Case Study: An Antibody Fv against a DJ-1/PfpI Family Protein

The target is a DJ-1/PfpI family protein from Bacillota; the sequence shown may be only one domain of it.

Target sequence: MKPEEYDGLILPGGRAPEYIRLNEHVPRIVGHFFEANKPIGAICHAALVFARLKGHLKGRKLTAYTACRPDVESLGASYVTEPLHVDGNLVSAHAWPDLPGFMREFLRRLDDLTRNQ

Starting antibody Fv, with each chain numbered sequentially: VH: EVQLLESGGGLVQPGGSLRLSCAASGFEDDYWPSSWVRQAPGKGLEWVSAIFYYDGSTYYADSVKGRFTISRDNSKNTLYLQMNSLRAEDTAVYYCAKAGNYDYYWGQGTLVTVSS VL: DIQMTQSPSSLSASVGDRVTITCRASQSVQNFLNWYQQKPGKAPKLLIYAASNLQSGVPSRFSGSGSGTDFTLTISSLQPEDFATYYCQQAFNPRSLTFGQGTKVEIK

This is the structural model for those sequences.
């Protein structure tokens, strides 16, 4: 997979982050979106994937499933208690009840990026 | 203590080639893009090229595409710029630069003069 | 590429004056805009990041504002050491980090 060919990334919640983060290609794929300042969506447990990245979460603000707060903070980020948060290119949400707002904000960032191409 | 040190500048004839090097030291977190920025005498700053840390993807300004190649040697912590088919308008001080979290680190620059 | 246009290209001002430099992007860069100061013979120095955040060690007389396409760097009370050239840079697209053409500030 060539991440440069895609305009945005969505990281799902549930148990997928526990398995996805074990994949050796995760830093290469996810890291590209941070370095390129492309839209990234992270919902629920998705923040666990960020343990495979270094440096890019320091000083960032995001929300996640409430039980993931220590994991967010261990990255050097600030956990936001709001159910939905936008930090530049990073859109984050608590859980699936927040999915409509999460998708709206993510698609807005994606539209901003592609509208200007 | 972050330091970037460029080398390899000099005088070269049009159509010639030159390779610039940038030695990096003092980086605790080296997870950000590295780039070359140039400045012609008496002129402004011009971004030239970048290479991403995670996937190694490379990007170029239109003015240098096809002629310049950015690369990195991770074992030496060194960034390179291979410059081919040099033109008089490529005459500039070339800076090595590296993004960081809330900062942007610069080297001292190395002068490239393209003249017959 | 996102084009960055600065205004004015140069200006002369007296110590104590309020100086305003503007930067316009050819498309929205959100708040991903940096301001640099460069003195003759030196590498550029970051003053403002993310449109309005003052870099550590930079005097409080410097400030940045704006979002989207229109940005402003302000020096509230110009000092002799502020004689320099100032550049904006968009960081919205790190695959093509473009600079404005620069604004030379001369002290009268």
């Amino acid at each position: 997979m060539k991440p440069e060919e895609y305009d945005g990334l969505i990281l799902p919640g549930g148990r997928a982050p526990e398995y996805i983060r074990l994949n050796e290609h995760v830093p290469r794929i996810v890291g590209h979106f941070f370095e390129a300042n492309k839209p990234i969506g992270a919902i629920c447990h998705a923040a666990l994937v960020f343990a495979r990245l270094k440096g890019h979460l320091k000083g960032r603000k995001l929300t996640a499933y409430t039980a993931c707060r220590p994991d967010v903070e261990s990255l050097g980020a600030s956990y936001v208690t709001e159910p939905l948060h936008v930090d530049g290119n990073l859109v984050s949400a608590h859980a699936w009840p927040d999915l409509p707002g999460f998708m709206r904000e993510f698609l807005r960032r994606l539209d901003d990026l592609t509208r200007n191409q | 203590e972050v330091q970037l040190l460029e080398s390899g500048g000099g005088l070269v004839q049009p159509g010639g080639s030159l390779r610039l090097s940038c030695a990096a030291s003092g980086f605790e977190d080296d997870y950000w893009p590295s780039s070359w920025v140039r400045q012609a005498p008496g002129k402004g700053l011009e971004w030239v090229s970048a290479i991403f840390y995670y996937d190694g993807s490379t990007y170029y300004a239109d003015s240098v595409k096809g002629r310049f190649t950015i690369s990195r040697d991770n074992s030496k912590n060194t960034l390179y710029l291979q410059m081919n088919s040099l033109r008089a308008e490529d005459t500039a001080v070339y800076y090595c630069a590296k993004a960081g979290n809330y900062d942007y680190y610069w080297g001292q620059g190395t002068l490239v003069t393209v003249s017959s | 590429d996102i084009q960055m246009t600065q205004s004015p290209s140069s200006l002369s001002a007296s110590v104590g004056d309020r100086v305003t430099i503007t930067c316009r992007a050819s498309q929205s860069v959100q708040n991903f805009l940096n301001w640099y100061q460069q003195k003759p013979g030196k590498a550029p120095k970051l003053l403002i990041y993310a449109a309005s955040n003052l870099q550590s060690g930079v005097p409080s007389r410097f400030s940045g504002s704006g979002s989207g396409t229109d940005f402003t760097l302000t020096i509230s009370s110009l000092q002799p050491e502020d004689f320099a050239t100032y550049y904006c840079q968009q960081a919205f697209n790190p695959r093509s980090l473009t600079f404005g053409q620069g604004t030379k500030v001369e002290i009268k």

Every structure, contact and outcome described here is computed, not measured, so all statements about binding are predictions.

1. Heavy-chain Asp55→Thr + light-chain Ala91→Val is inferior by the score to the starting design, which therefore remains the incumbent, the best design so far. Heavy-chain Asp55, in CDR-H2, hydrogen-bonds with target His32 and touches Arg28, but its negative charge also sits near target Glu4 and Glu35. Thr55 removes that like-charge clash and keeps only contacts with Glu4 and His32. Light-chain residue 91, in CDR-L3, grazes target Asn37 before and after. The lost polar contacts with His32 and Arg28 may outweigh the charge relief, though the pair is not separated.

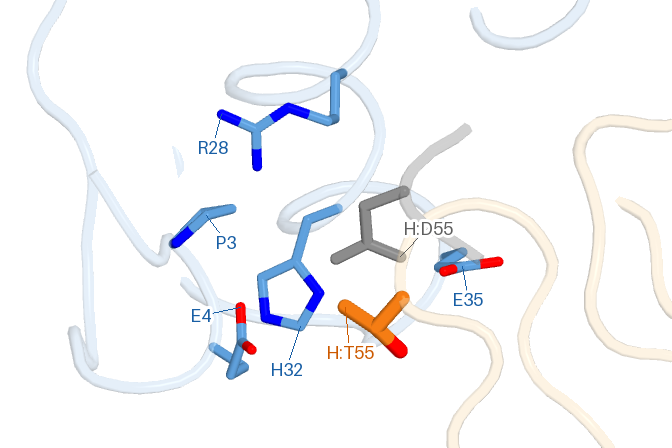
Heavy-chain Asp55→Thr beside target Pro3, Glu4, Arg28, His32 and Glu35, with the old side chain gray, the new one orange and the target's residues blue. The close-ups each come from a single predicted structure, whose polar contacts are dashed; the text counts only contacts that most of the models share.

2. Heavy-chain Asp55→Ser + light-chain Ser28→Ile is predicted to improve binding, and both mutations are carried forward in a new incumbent. Ser55 still rests against target His32, without the hydrogen bond, and no longer places a negative charge near Glu4 and Glu35. In CDR-L1, Ser28 only grazes target Asn116, whereas Ile28 lies against Asp112. The larger Ile side chain plausibly adds contact area. Charge relief at position 55 cannot be the whole story, since Thr55 provides it too, and the two mutations share the credit.

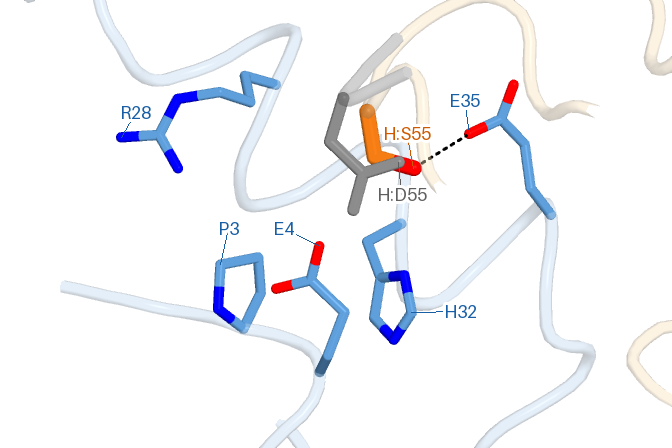
Heavy-chain Asp55→Ser beside target Pro3, Glu4, Arg28, His32 and Glu35.

3. Heavy-chain Tyr53→Trp + light-chain Gln30→Leu is predicted to weaken binding greatly, so the incumbent stands. Heavy-chain residue 53, in CDR-H2, keeps its backbone hydrogen bond to target Glu35 with either side chain. The clearer change is in CDR-L1: Gln30 hydrogen-bonds with target Asp112, while Leu30 instead lies against Arg109. Nearby, light-chain Phe92 loses Asp112 and Pro94 loses Asn37. A nonpolar Leu cannot replace the polar link to Asp112, which may explain part of the drop, but the round does not isolate it.

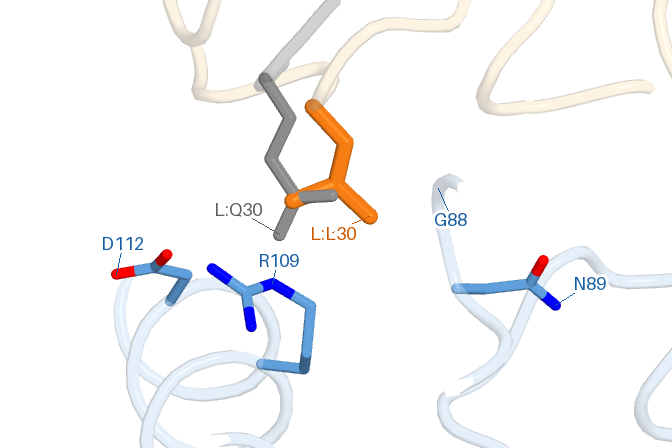
Light-chain Gln30→Leu beside target Gly88, Asn89, Arg109 and Asp112.

4. Heavy-chain Phe52→Ser + heavy-chain Tyr53→Leu lowers predicted affinity, and neither mutation is kept. Phe52, in CDR-H2, spreads its ring over target Glu35 and Ala36; Ser52 exchanges this for a hydrogen bond with Glu35. Leu53 retains the backbone hydrogen bond to Glu35. Contacts also disappear in CDR-H1, where Tyr31 leaves target Lys54, Trp32 leaves His56 and Pro33 leaves Glu35. The likely weakness is that small, polar Ser cannot fill the space of an aromatic ring, although Leu53 may contribute.

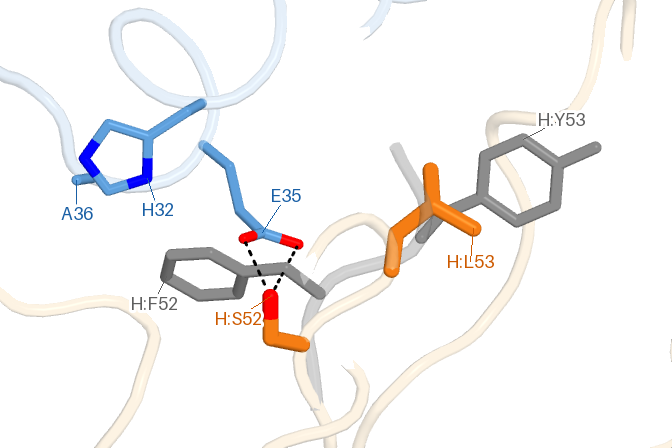
Heavy-chain Phe52→Ser and Tyr53→Leu beside target His32, Glu35 and Ala36.

5. Light-chain Phe32→Gly + light-chain Pro94→Phe is predicted to be harmful, leaving the incumbent in place. In CDR-L1, Phe32 lies against target Asn37 and Gly88; Gly32 has no side chain to do so and makes no steady contact. In CDR-L3, Phe94 keeps Pro94's contacts with target Glu35, Ala36 and Asn37 and adds a backbone hydrogen bond to Ala36. The lost ring at position 32 is the more visible deficit, but a cost from Phe94 cannot be excluded.

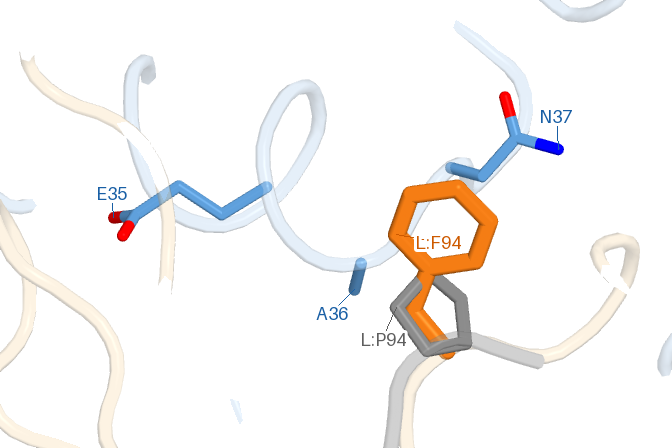
Light-chain Pro94→Phe beside target Glu35, Ala36 and Asn37.

6. Heavy-chain Tyr59→Lys + light-chain Phe32→Tyr is far inferior by the score, and the incumbent is unchanged. Heavy-chain Tyr59, in CDR-H2, makes only marginal contact with target Glu4 and His32, and Lys59 makes none that lasts. Light-chain Tyr32 keeps Phe32's contacts with target Asn37 and Gly88 and gains hydrogen bonds with Asn37 and Asn89. On contacts alone this should not be a large loss, so the contacts leave the result unexplained and the blame unassigned.

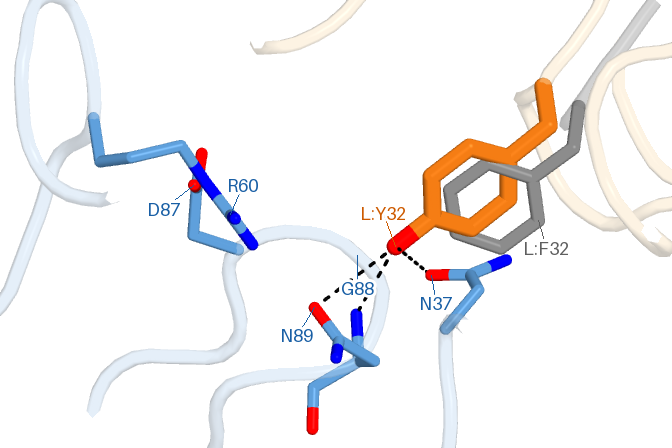
Light-chain Phe32→Tyr beside target Asn37, Arg60, Asp87, Gly88 and Asn89.

7. Heavy-chain Tyr53→Trp + heavy-chain Asp103→Lys is predicted to strengthen binding, and both mutations join the incumbent. Trp53 keeps the backbone hydrogen bond to target Glu35, and residue 103, in CDR-H3, has no steady target contact as either Asp or Lys. Elsewhere, heavy-chain Trp32 gains target Phe34 and Glu35 and Asp29 gains Gly55, while light-chain Phe92 and Pro94 lose Asn37. These shifts do not clearly explain the gain, which belongs to the pair. Trp53 is evidently compatible with an improved design, which makes Leu30 the likelier burden in round 3.

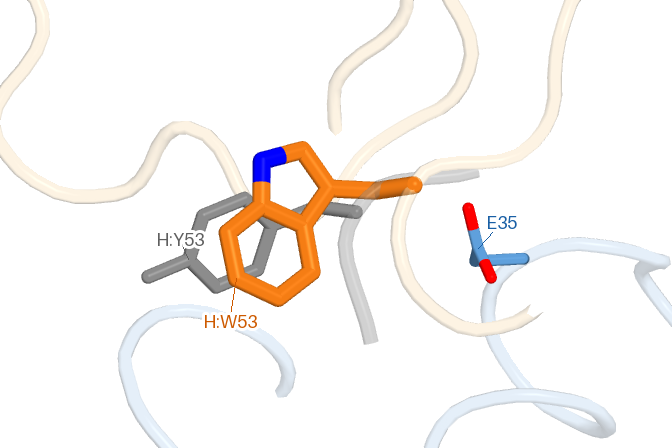
Heavy-chain Tyr53→Trp beside target Glu35.

8. Light-chain Phe92→Tyr is predicted to be harmless, scoring about level with the incumbent, which is retained. Phe92, in CDR-L3, lies against target Asp112 and Leu113. Tyr92 gives up that packing but hydrogen-bonds to the backbone of Leu113; at a distance, heavy-chain Tyr102 loses its hydrogen bond with target Arg60. A polar contact gained for a nonpolar one lost may roughly balance.

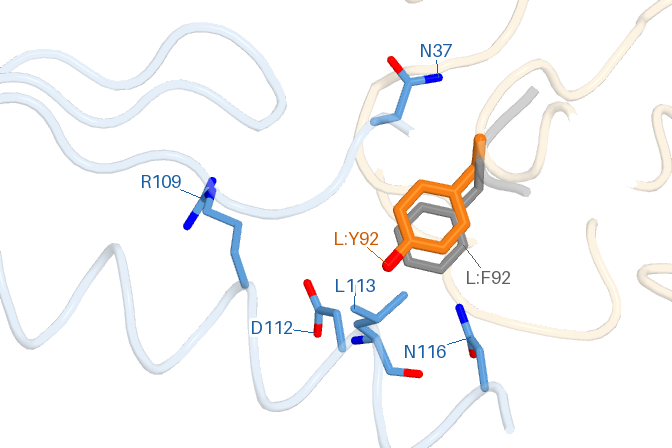
Light-chain Phe92→Tyr beside target Asn37, Arg109, Asp112, Leu113 and Asn116.

9. Heavy-chain Tyr31→Ile + light-chain Phe32→Pro sharply reduces predicted affinity, so both are dropped. Tyr31, in CDR-H1, touches target Lys54 and His56 and makes a backbone hydrogen bond to His56. Ile31 still covers Lys54, Gly55 and His56, but that hydrogen bond is gone. In CDR-L1, Phe32 lies against target Asn37, Gly88 and Asn89, while Pro32 hardly reaches Asn37. Pro lacks the broad aromatic surface of Phe, a probable part of the loss, though the mutations are not tested apart.

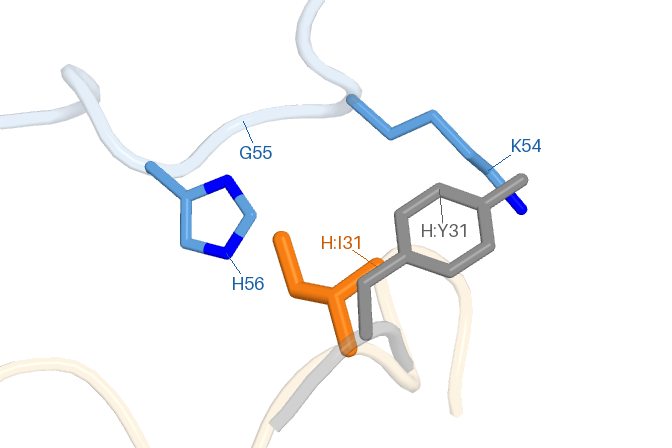
Heavy-chain Tyr31→Ile beside target Lys54, Gly55 and His56.

10. Heavy-chain Tyr54→His leaves predicted affinity essentially unchanged, and the incumbent keeps Tyr54. This CDR-H2 residue lies against target Pro27, Arg28, Gly31, Glu35 and His56, with a backbone hydrogen bond to Glu35. His54 loses Pro27 but keeps Arg28, Gly31, Glu35 and the backbone bond, and it hydrogen-bonds with His56. A smaller aromatic ring that retains most of the contacts is a reasonable explanation for the parity.

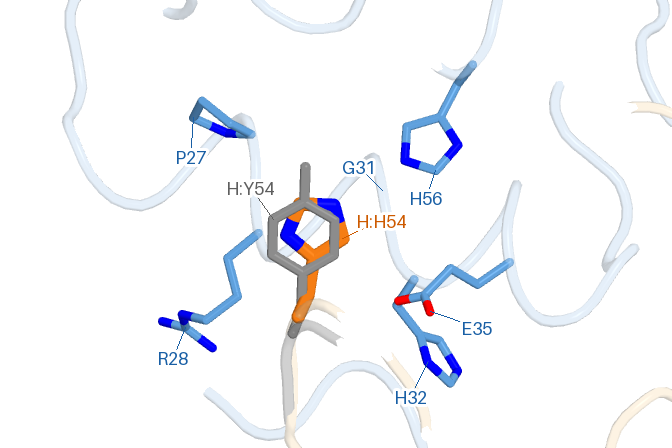
Heavy-chain Tyr54→His beside target Pro27, Arg28, Gly31, His32, Glu35 and His56.

11. Light-chain Phe32→Tyr, now alone, is predicted to impair binding severely, and Phe32 stays. Tyr32 still covers target Asn37 and Gly88 and adds hydrogen bonds to the side chain and backbone of Asn89; heavy-chain Asp29 loses Gly55. The visible contacts again fail to explain the loss. One possibility is that the added polar hydroxyl costs more than its hydrogen bonds return. Because nothing else changes, this round ties the harm to Tyr32 itself.

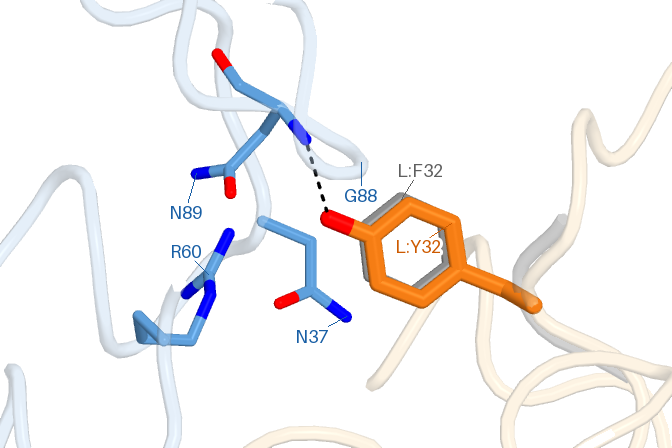
Light-chain Phe32→Tyr beside target Asn37, Arg60, Gly88 and Asn89.

12. Heavy-chain Tyr54→Trp + light-chain Phe92→Met is neither superior nor inferior by the score, and the incumbent carries on unaltered. Trp54 keeps target Pro27, Arg28, Gly31 and Glu35 along with the backbone hydrogen bond, and adds a hydrogen bond with His56. Met92 holds the same target residues as Phe92, Asp112 and Leu113. Both replacements are large enough to preserve the existing contacts, which fits the flat result, although opposing effects could be hidden in the pair.

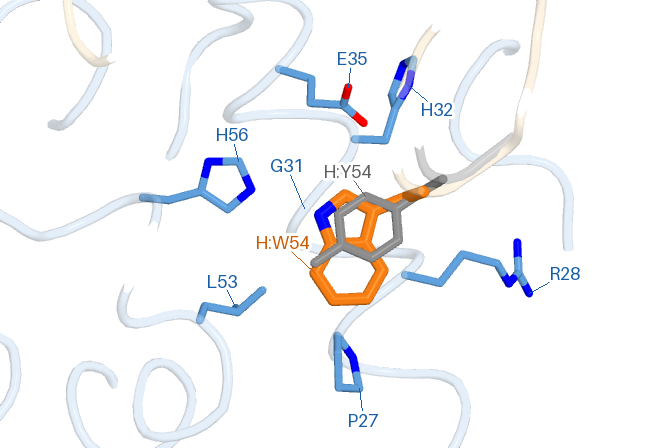
Heavy-chain Tyr54→Trp beside target Pro27, Arg28, Gly31, His32, Glu35, Leu53 and His56.

13. Heavy-chain Tyr31→Leu + heavy-chain Phe52→Tyr is predicted to be very harmful, and the incumbent survives. Leu31 keeps target His56 but loses Lys54 and the backbone hydrogen bond to His56. Phe52 lies against target His32, Glu35 and Ala36, whereas Tyr52 only skims His32 and Ala36. Next to it, Trp53 loses its backbone hydrogen bond to Glu35. The extra hydroxyl may make Tyr a poorer fit than Phe here, but the two mutations share the blame.

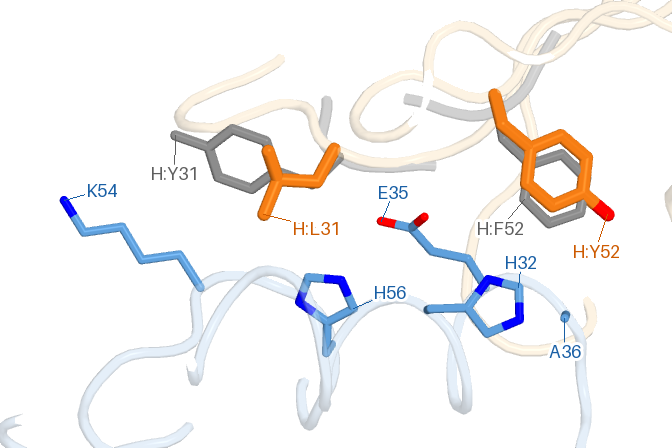
Heavy-chain Tyr31→Leu and Phe52→Tyr beside target His32, Glu35, Ala36, Lys54 and His56.

14. Heavy-chain Ala99→Lys is superior by the score and becomes part of the incumbent. Ala99, in CDR-H3, has no steady target contact. Lys99 lies against target Glu35 and hydrogen-bonds with Asn37 and with the backbone of Phe34. Some bonds are lost nearby: heavy-chain Asn101 to the backbone of Lys58, and Tyr102 to Arg60. A long, positively charged side chain near acidic Glu35 plausibly accounts for the gain, and as the only mutation, Lys99 earns the credit.

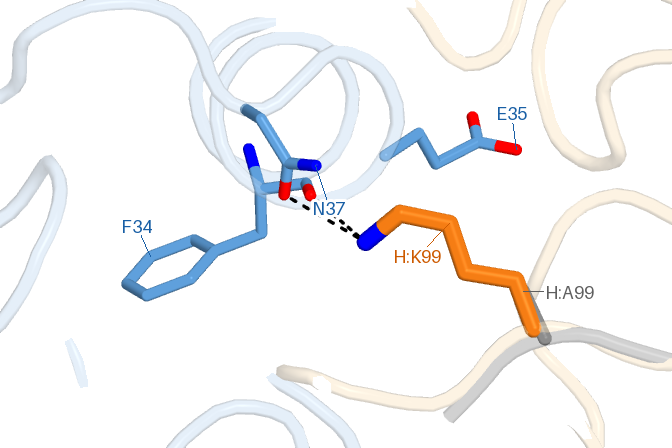
Heavy-chain Ala99→Lys beside target Phe34, Glu35 and Asn37.

The overall best design is this last incumbent. It carries heavy-chain Asp55→Ser, Tyr53→Trp, Asp103→Lys and Ala99→Lys with light-chain Ser28→Ile, and is far superior to the start by the score.

Final antibody Fv: VH: EVQLLESGGGLVQPGGSLRLSCAASGFEDDYWPSSWVRQAPGKGLEWVSAIFWYSGSTYYADSVKGRFTISRDNSKNTLYLQMNSLRAEDTAVYYCAKKGNYKYYWGQGTLVTVSS VL: DIQMTQSPSSLSASVGDRVTITCRASQIVQNFLNWYQQKPGKAPKLLIYAASNLQSGVPSRFSGSGSGTDFTLTISSLQPEDFATYYCQQAFNPRSLTFGQGTKVEIK

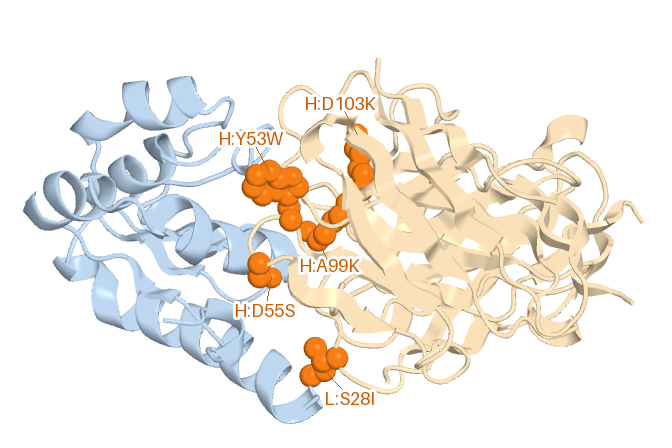
The whole final complex, with the target pale blue, the binder pale orange and the side chains that differ from the start shown as orange spheres.

What this target wants from a binder, as far as the predictions favor anything, is aromatic surface in a few places and well-placed polar groups around it. Light-chain position 32 gives the firmest lesson: keep Phe against target Asn37, Gly88 and Asn89. Tyr alone is strongly disfavored, and Gly and Pro fare badly in pairs. Heavy-chain position 52 also appears to want Phe, since Ser and Tyr both lose packing, though each was tested with a partner. Heavy-chain Tyr31 is best kept for similar reasons and with similar doubt.

Other positions are more forgiving. Heavy-chain position 54 accepts His, and apparently Trp, while light-chain position 92 accepts Tyr, and apparently Met. At heavy-chain position 99, a long, positive Lys is favored beside Glu35. Ser at heavy-chain position 55, Trp at 53, Lys at 103 and light-chain Ile28 all belong to improved pairs, so their separate worth is unknown. It seems prudent to avoid replacing light-chain Gln30 with a nonpolar residue, and to avoid negative charge near target Glu4 and Glu35, though neither point is isolated.